Q: What chemical problem does this site pose?

A: The target, a DNA-binding protein from Nocardioides, presents an exposed loop with acidic side chains and open backbone beside a hydrophobic helical patch. An antibody Fv has to complement both surfaces.

Q: Here is the target: MSESGWITQREAARLLGVHPSLIPKMLRRGDLTSRGLQPSLSRADVLELAAARTAAGAEREDRRTAPPRSTQPPDGQHEWLRAPAAAAVLGCTTIALQGRCARGQVPYTVHDGRRWFRLDLLELQVRARVAEERRRVGSSALSPSST

And the starting Fv: VH: EVQLVQSGAEVKKPGASVKVSCKASGYNFLISRIYWVRQAPGQGLEWIGEILPADDYTNFNEKFKSRATLTVDTSTSTAYLELSSLRSEDTAVYYCARNPADGYWGQGTLVTVSS VL: DIQMTQSPSSLSASVGDRVTITCKASQNVRSLLAWFQQKPGKAPKGLIRSASILQSGVPSRFSGSGSGTDFTLTISSLQPEDFATYYCQQFSNYPFTFGQGTKVEIK

Modelled complex:
């Protein structure tokens, strides 16, 4: 851990709580400035950005407490997920999930203008994919060796 | 093996706030809703609201919406209910429960509001 | 809000009796109804979900039936450990309201 006023991109990502691949994007956007030497980033600037991002998150949370449109899932019995959590369960990105929904490959319910995903149906898809993968691996392992 | 362990009893004065914790273990905390329910002494059960940790969405019984806040800390698998502007009628045992209503409830937290 | 009305509010019964508790919703709740058991000083325990599906570890003497607005919990042969208060709760429409409870006491 460097105690200097300058840190690496890896350390900056750690302090910001983001993946290292985002640091180049922040640099291109001007959120951070690099010097020509390694370590290339200012610790003070990174900590200031981290504080600003935390404050912005708190402001969004405060606005979410305003008298609102309801964001209610279809019922209280099933576990209903929105797209980010549903994508995580399926092991894909939210953009990929969007495409799979458009192709009719992932079941969902539209409720109050939003897509909702039942966890049990998503887990069935994961199990089916795992079972298909086992059949392919098992079939490959049982394939006649070309001797 | 699913466990929901709540914080200890609290005594508060009217107008104060209380924050009750509910530490979950034995299941995937992120993808199951946590319900909050209360029971005044000698009374029935009242649904307060819910939170899904993964998507951070919340829903409330309108009775509590202006005074209740539901949050989670995913690093500790802990859910929180904060109830502000307490009144004597808020004296109750407060329960957390896992969604769906599958029989896993916290042990309850008695909150007493008295002058 | 959907009102959930249980009948009776209380009853006295002997070990071995058949006990029937009803729950009536003010609006159609489909089959999205659960039954809970609560003993004094304890948290509620889930018995039945989806109107008729027995939760894991619940004895087979418990059963649930109904859909729409009229639901029934039945204990076919009451045991000493079944003296408790029973609640229904609907999960169809927000807020997810409970019935007022039915206290089952030993005669």
């Amino acid at each position: 851990m460097s105690e200097s006023g300058w840190i690496t991109q890896r350390e900056a990502a750690r302090l910001l709580g983001v993946h290292p691949s985002l640091i180049p994007k922040m640099l291109r956007r001007g959120d951070l400035t690099s010097r020509g030497l390694q370590p290339s980033l200012s610790r003070a600037d990174v900590l200031e950005l981290a504080a600003a991002r935390t404050a912005a998150g708190a402001e969004r949370e405060d606005r979410r407490t305003a008298p609102p449109r309801s964001t209610q899932p279809p019922d209280g019995q099933h576990e209903w997920l929105r797209a980010p959590a549903a994508a995580a369960v399926l092991g894909c990105t939210t953009i990929a999930l969007q495409g799979r929904c458009a192709r009719g490959q992932v079941p969902y319910t539209v409720h109050d203008g939003r897509r909702w995903f039942r966890l049990d149906l998503l887990e069935l898809q994961v199990r089916a994919r795992v079972a298909e993968e086992r059949r392919r691996v098992g079939s490959s392992a049982l394939s006649p060796s070309s001797t | 093996e699913v466990q929901l362990v709540q914080s200890g009893a609290e005594v508060k004065k009217p107008g104060a706030s209380v924050k009750v914790s509910c530490k979950a273990s034995g299941y995937n905390f992120l993808i199951s809703r946590i319900y909050w329910v209360r029971q005044a002494p000698g009374q029935g059960l009242e649904w307060i609201g819910e939170i899904l940790p993964a998507d951070d969405y919340t829903n409330f019984n309108e009775k509590f919406k202006s005074r209740a806040t539901l949050t989670v800390d995913t690093s500790t698998s802990t859910a929180y209910l904060e109830l502000s502007s307490l009144r004597s009628e808020d004296t109750a045992v407060y329960y957390c429960a896992r969604n769906p209503a599958d029989g896993y409830w916290g042990q309850g937290t008695l909150v007493t509001v008295s002058s | 809000d959907i009102q959930m009305t249980q009948s009776p509010s209380s009853l006295s019964a002997s070990v071995g009796d058949r006990v029937t508790i009803t729950c009536k919703a003010s609006q159609n709740v489909r089959s999205l109804l659960a039954w809970f058991q609560q003993k004094p000083g304890k948290a509620p325990k889930g018995l039945i979900r989806s109107a008729s599906i027995l939760q894991s570890g619940v004895p087979s003497r418990f059963s649930g039936s109904g859909s729409g607005t009229d639901f029934t919990l039945t204990i076919s042969s009451l045991q000493p450990e079944d003296f408790a208060t029973y609640y229904c709760q609907q999960f169809s429409n927000y807020p997810f309201t409970f019935g007022q409870g039915t206290k089952v006491e030993i005669k």

How should I read your answers?

A: Every structure and outcome is a model's prediction, untested by experiment. Numbering is sequential along each chain. Binder residues are labelled heavy or light; the rest are the target's. Each mutant is compared with the template, the best design so far.

Q: Take valine in place of heavy Ala54, which grazes Ala85, leucine in place of heavy Thr58, which lacks steady contact, and threonine in place of light Tyr94, which lies against Gln72 and Pro73. Would they strengthen the grip?

A: No, the predicted grip weakens. Heavy Val54 packs against Ala85 and light Thr94 hydrogen-bonds to Gln72, but the pose shifts. Losing the ring against Pro73 may outweigh those gains.

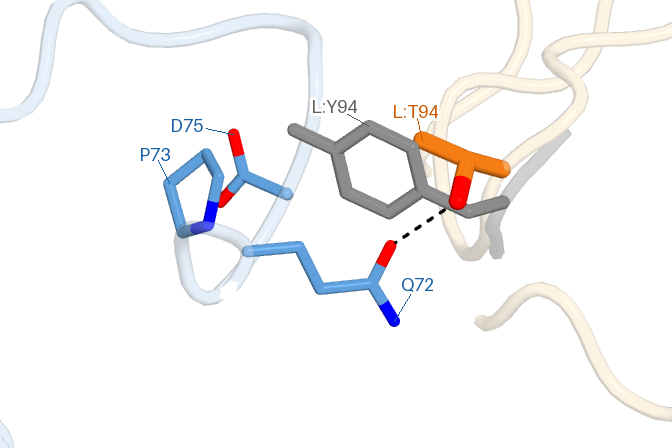
Threonine in place of light Tyr94 near Gln72, Pro73 and Asp75, with old side chains gray, new ones orange and target residues blue. The close-ups each come from a single predicted structure, whose polar contacts are dashed; only those that persist from model to model count as bonds in the text.

Q: Next come valine in place of heavy Pro100, alanine in place of heavy Gly103 and leucine in place of light Phe91. The proline brushes Gly76, the glycine makes no lasting contact, and the phenylalanine covers Gly76 and Gln77, bonding backbone to backbone with Gly76. Does binding suffer?

A: No, the prediction is essentially neutral, so the template stays. Heavy Val100 meets Gln77, His78 and Glu79. Light Leu91 keeps the old contacts, suggesting the ring is dispensable.

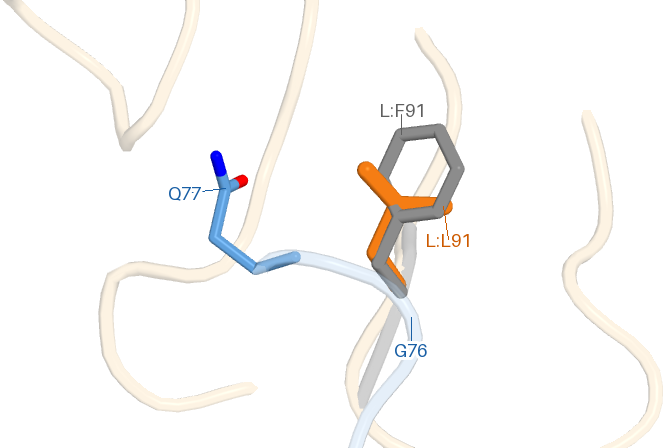
Leucine in place of light Phe91, overlaid near Gly76 and Gln77.

Q: Heavy Arg33 forms a salt bridge with Glu79 and hydrogen-bonds to the loop's backbone; light Ser92 skims Pro74 and Asp75. Is tyrosine in place of heavy Arg33 beneficial, with leucine in place of light Ser92 and phenylalanine in place of light Tyr94?

A: No, it is predicted to be highly detrimental, and no reliable pose emerges. Losing the positive charge is a plausible cause.

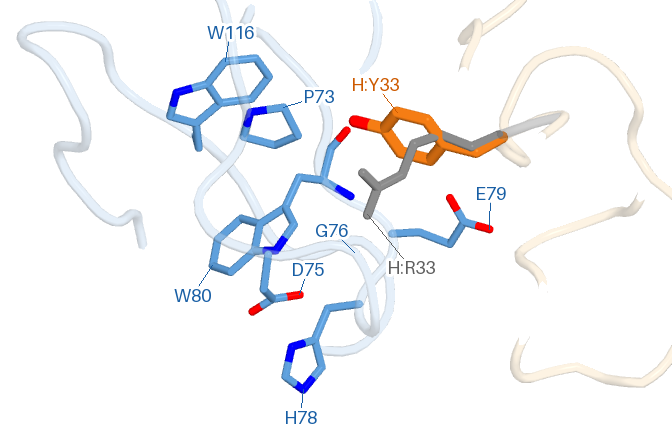
Tyrosine in place of heavy Arg33, overlaid near Asp75, His78 and Glu79.

Q: Heavy Tyr35 hydrogen-bonds to Gly76's backbone, while heavy Tyr57 touches Pro73, Trp116 and Trp80's backbone. How does recognition change with proline in place of heavy Arg33, tryptophan in place of heavy Tyr35 and aspartate in place of heavy Tyr57?

A: Modelled recognition worsens sharply, leaving the pose uncertain. Proline has neither arginine's charge nor a backbone NH, and tryptophan may crowd the loop.

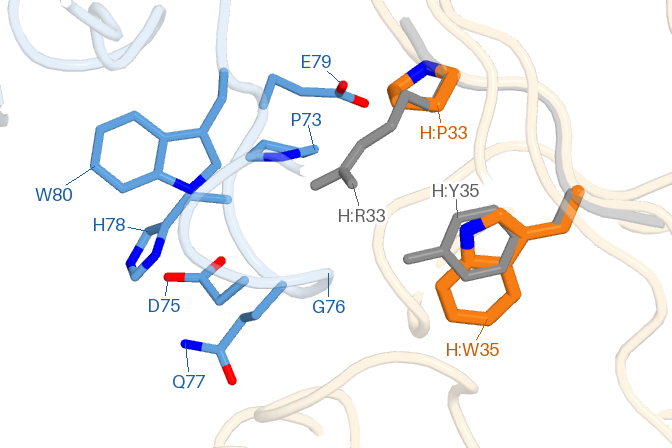
Proline in place of heavy Arg33 and tryptophan in place of heavy Tyr35, overlaid near Gly76 and Glu79.

Q: Heavy Asn99 hydrogen-bonds to Glu79. Do phenylalanine in place of heavy Arg33, aspartate in place of heavy Asn99 and threonine in place of heavy Pro100 do anything to binding?

A: Yes, they are predicted to weaken it greatly, with no dependable pose. Removing a cation while adding an anion probably repels Glu79.

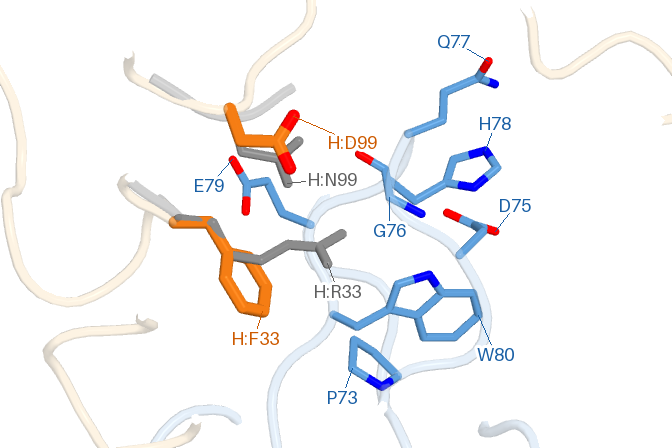
Phenylalanine in place of heavy Arg33 and aspartate in place of heavy Asn99, overlaid near Glu79.

Q: Heavy Ile31 rests on Leu81, Val89 and Leu119; light Leu33 hardly reaches Gln77. Would arginine in place of heavy Ile31, lysine in place of light Leu33 and histidine in place of light Tyr94 tighten the grip?

A: No, the expected grip is far weaker and the pose unresolved. Charge likely suits neither the hydrophobic patch nor light position 33, which usually points into the antibody's core.

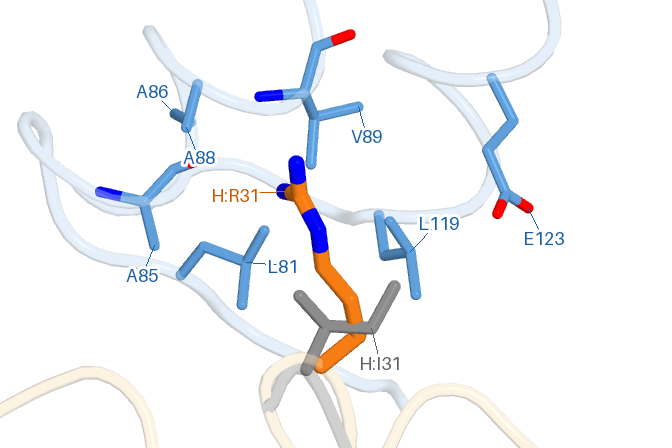
Arginine in place of heavy Ile31, overlaid near Leu81, Val89 and Leu119.

Q: Light Leu32 contacts Asp75 and Gln77. Before I order arginine in place of heavy Pro100, isoleucine in place of light Leu32 and tryptophan in place of light Phe91, do they hurt?

A: Yes, predicted binding suffers. Heavy Arg100 pairs with Glu123, but light Trp91 loses Gln77, and heavy Arg33 and Tyr35 lose hydrogen bonds to the loop. The larger ring may fit poorly.

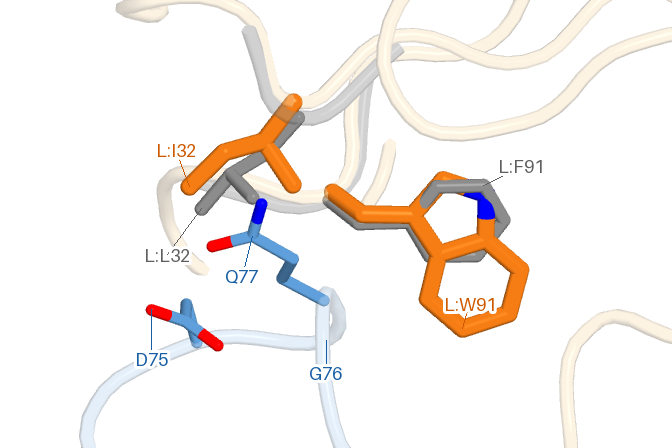
Tryptophan in place of light Phe91 and isoleucine in place of light Leu32, overlaid near Asp75, Gly76 and Gln77.

Q: Heavy Ser32 only grazes Glu79. Can leucine in place of heavy Ile31, arginine in place of heavy Ser32 and aspartate in place of heavy Tyr57 be regarded as beneficial?

A: Yes, the model favors them, and this becomes the template. Heavy Leu31 keeps Val89 and Leu119, heavy Arg32 lies against Glu79, and heavy Asp57 forms a salt bridge with Arg82. Heavy Arg33 trades its backbone partners Asp75 and His78 for Trp80. Better charge matching may explain the gain, though no mutation is isolated.

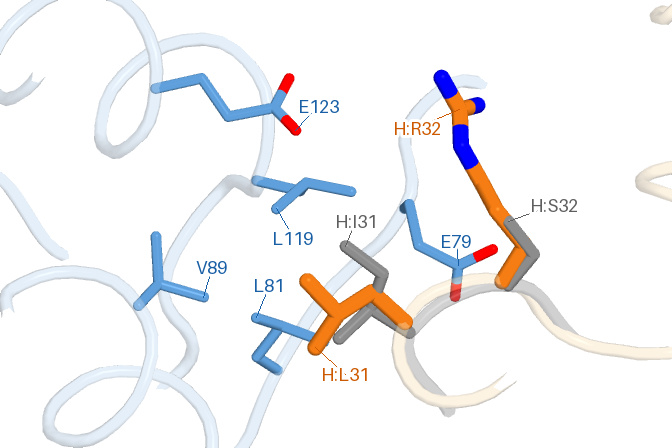
Leucine in place of heavy Ile31 and arginine in place of heavy Ser32, near Glu79, Val89 and Leu119.

Q: Light Phe96 sits against Gly76. How do tyrosine in place of heavy Arg32, methionine in place of light Tyr94 and isoleucine in place of light Phe96 alter recognition?

A: Predicted recognition is far worse, without a trustworthy pose. The loop loses a neighbouring cation and two rings, and any of these could matter.

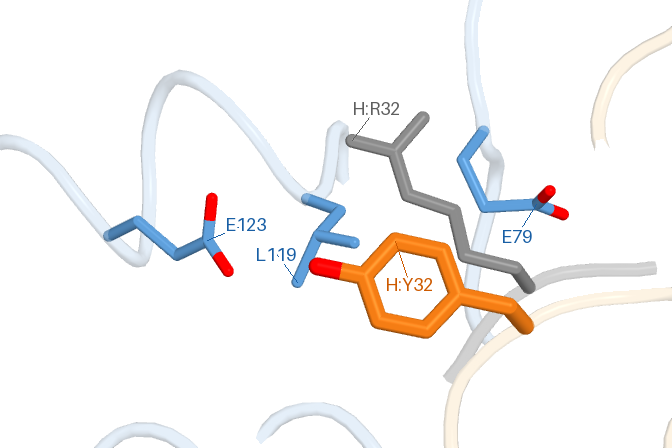
Tyrosine in place of heavy Arg32, overlaid near Glu79, Leu119 and Glu123.

Q: Heavy Thr58 now brushes Thr71. Do methionine in place of heavy Leu31, proline in place of heavy Thr58 and arginine in place of light Ser92 affect binding at all?

A: Yes, they weaken it in the model. Light Arg92's backbone bonds to Gln72, but heavy Met31 holds only Val89, and heavy Arg32 leaves Glu79. Those losses may dominate.

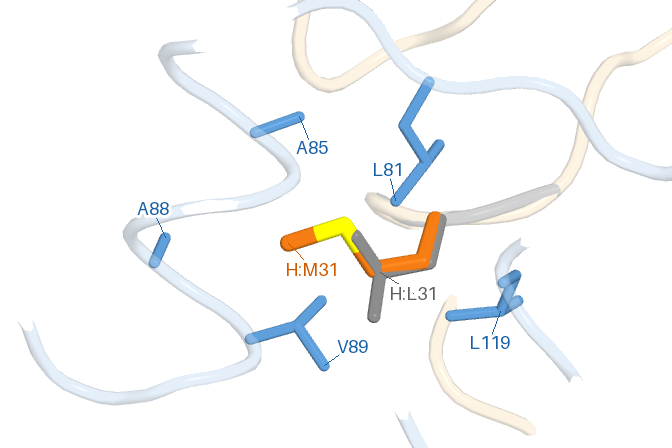
Methionine in place of heavy Leu31, near Val89 and Leu119.

Q: Light Arg30 skims Pro74 and Asp75. Would glutamate in place of heavy Asp57, histidine in place of light Arg30 and isoleucine in place of light Tyr94 strengthen the grip?

A: No, the computed grip weakens. Heavy Glu57 pairs with both Arg82 and Arg114, yet light His30 makes no steady contact and light Ile94 misses Pro73. An extra salt bridge apparently cannot compensate.

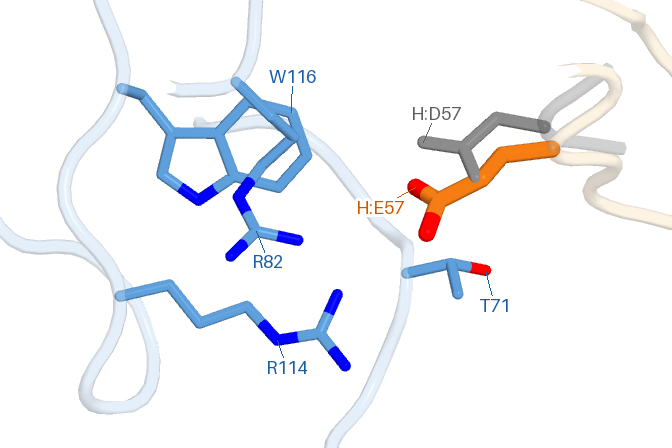
Glutamate in place of heavy Asp57, near Thr71, Arg82 and Arg114.

Q: Do tyrosine in place of heavy Leu31, asparagine in place of heavy Arg33 and glutamate in place of heavy Asp57 hurt binding?

A: Yes, predicted binding suffers badly, and no pose is convincing. Asparagine cannot replace the salt bridge to Glu79, and tyrosine may be too bulky for the patch.

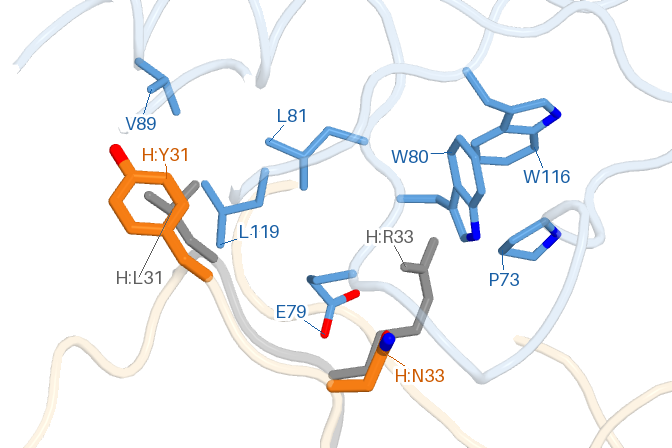
Tyrosine in place of heavy Leu31 and asparagine in place of heavy Arg33, overlaid near Glu79 and Val89.

Q: Are serine in place of heavy Asp57, histidine in place of light Leu32 and leucine in place of light Phe91 beneficial?

A: Yes, they are predicted to help, and all carry into the new template. Light His32 keeps the old packing and adds a hydrogen bond to Asp75, a plausible source of the gain. Light Leu91 still holds Gly76. Heavy Ser57 gives up Arg82, so that salt bridge seems optional.

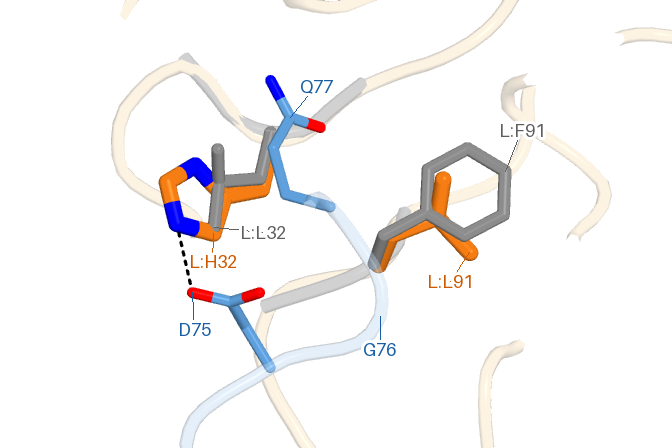
Leucine in place of light Phe91 and histidine in place of light Leu32, overlaid near Asp75, Gly76 and Gln77.

Q: Heavy Leu30 has no stable contact. How do valine in place of heavy Leu30, methionine in place of heavy Leu31 and tyrosine in place of heavy Arg33 alter recognition?

A: Modelled recognition worsens greatly. Heavy Met31 covers Leu81, Val89 and Leu119, and heavy Tyr33 keeps the hydrogen bonds to Glu79 and Trp80. The salt bridge is gone, however, again pointing to charge.

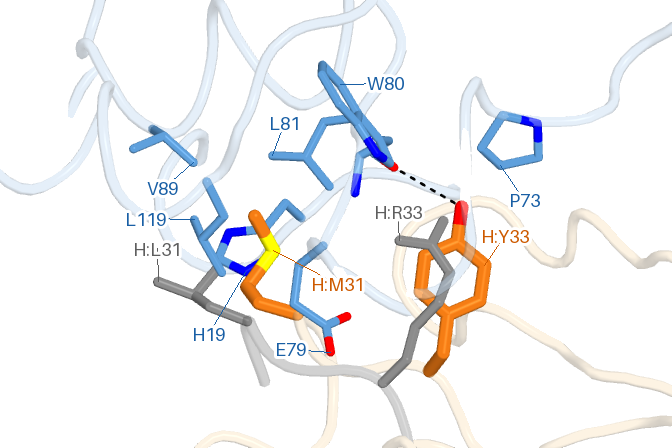
Methionine in place of heavy Leu31 and tyrosine in place of heavy Arg33, near Glu79, Trp80 and Val89.

Q: Do proline in place of heavy Leu30, glutamine in place of heavy Leu31 and alanine in place of light Leu91 change binding?

A: Yes, expected binding is much weaker. Heavy Gln31 still meets Val89 and Leu119, but a polar amide probably suits them poorly. Light Ala91 keeps Gly76, while light His32 loses its bond to Asp75.

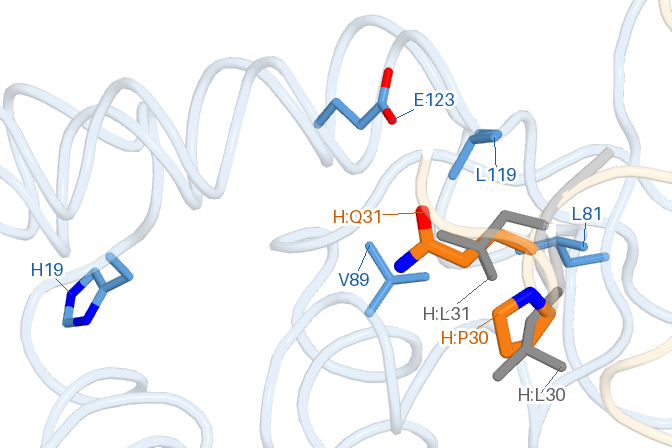
Glutamine in place of heavy Leu31 and proline in place of heavy Leu30, near Leu81, Val89 and Leu119.

Q: Heavy Arg32 now touches Glu79 and Leu119, and light Phe96 touches Asp75 and Gly76. Would serine in place of heavy Arg32, histidine in place of light Ser92 and histidine in place of light Phe96 strengthen the grip?

A: No, the predicted grip weakens greatly. Light His92's backbone bonds to Gln72, but heavy Ser32 and light His96 scarcely reach the target, and light His32 loses its bond to Asp75. The loop is probably less well enclosed.

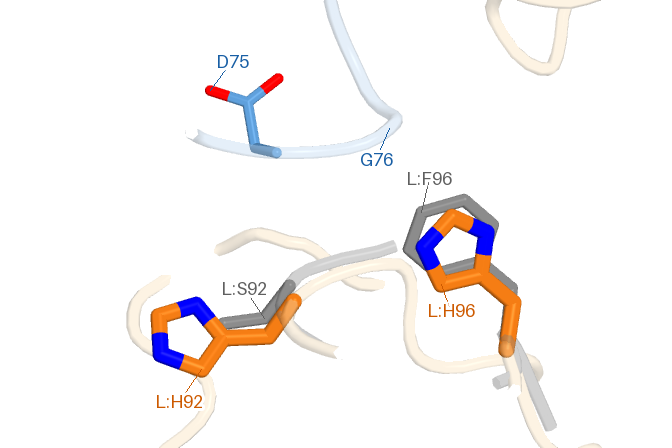
Histidine in place of both light Ser92 and light Phe96, near Asp75 and Gly76.

Q: Which design comes out best?

A: The one carrying heavy Leu31, Arg32 and Ser57 with light His32 and Leu91. It is predicted to bind far better than the start, with a confident interface: VH: EVQLVQSGAEVKKPGASVKVSCKASGYNFLLRRIYWVRQAPGQGLEWIGEILPADDSTNFNEKFKSRATLTVDTSTSTAYLELSSLRSEDTAVYYCARNPADGYWGQGTLVTVSS VL: DIQMTQSPSSLSASVGDRVTITCKASQNVRSHLAWFQQKPGKAPKGLIRSASILQSGVPSRFSGSGSGTDFTLTISSLQPEDFATYYCQQLSNYPFTFGQGTKVEIK

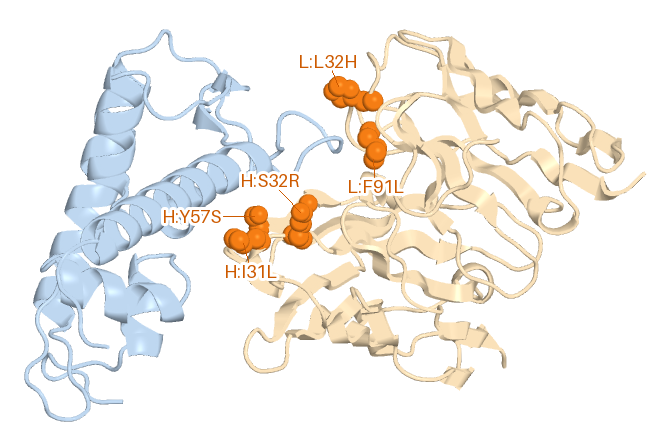
The final complex, with the target pale blue, the binder pale orange and changed side chains as orange spheres.

Q: What does this target want from a binder?

A: The predictions favor arginine at heavy 33 against Glu79, a second arginine at heavy 32, and a branched hydrophobe at heavy 31 on Val89 and Leu119. Along the loop, they favor histidine at light 32 for Asp75, leucine at light 91 and phenylalanine at light 96 around Gly76, and tyrosine at light 94 over Gln72 and Pro73. Heavy 57 can be small.

They argue against removing either arginine, putting polar or bulky residues at heavy 31, adding acid near Glu79, or replacing the rings at light 94 and 96. Since mutations always come in groups, each preference remains an inference.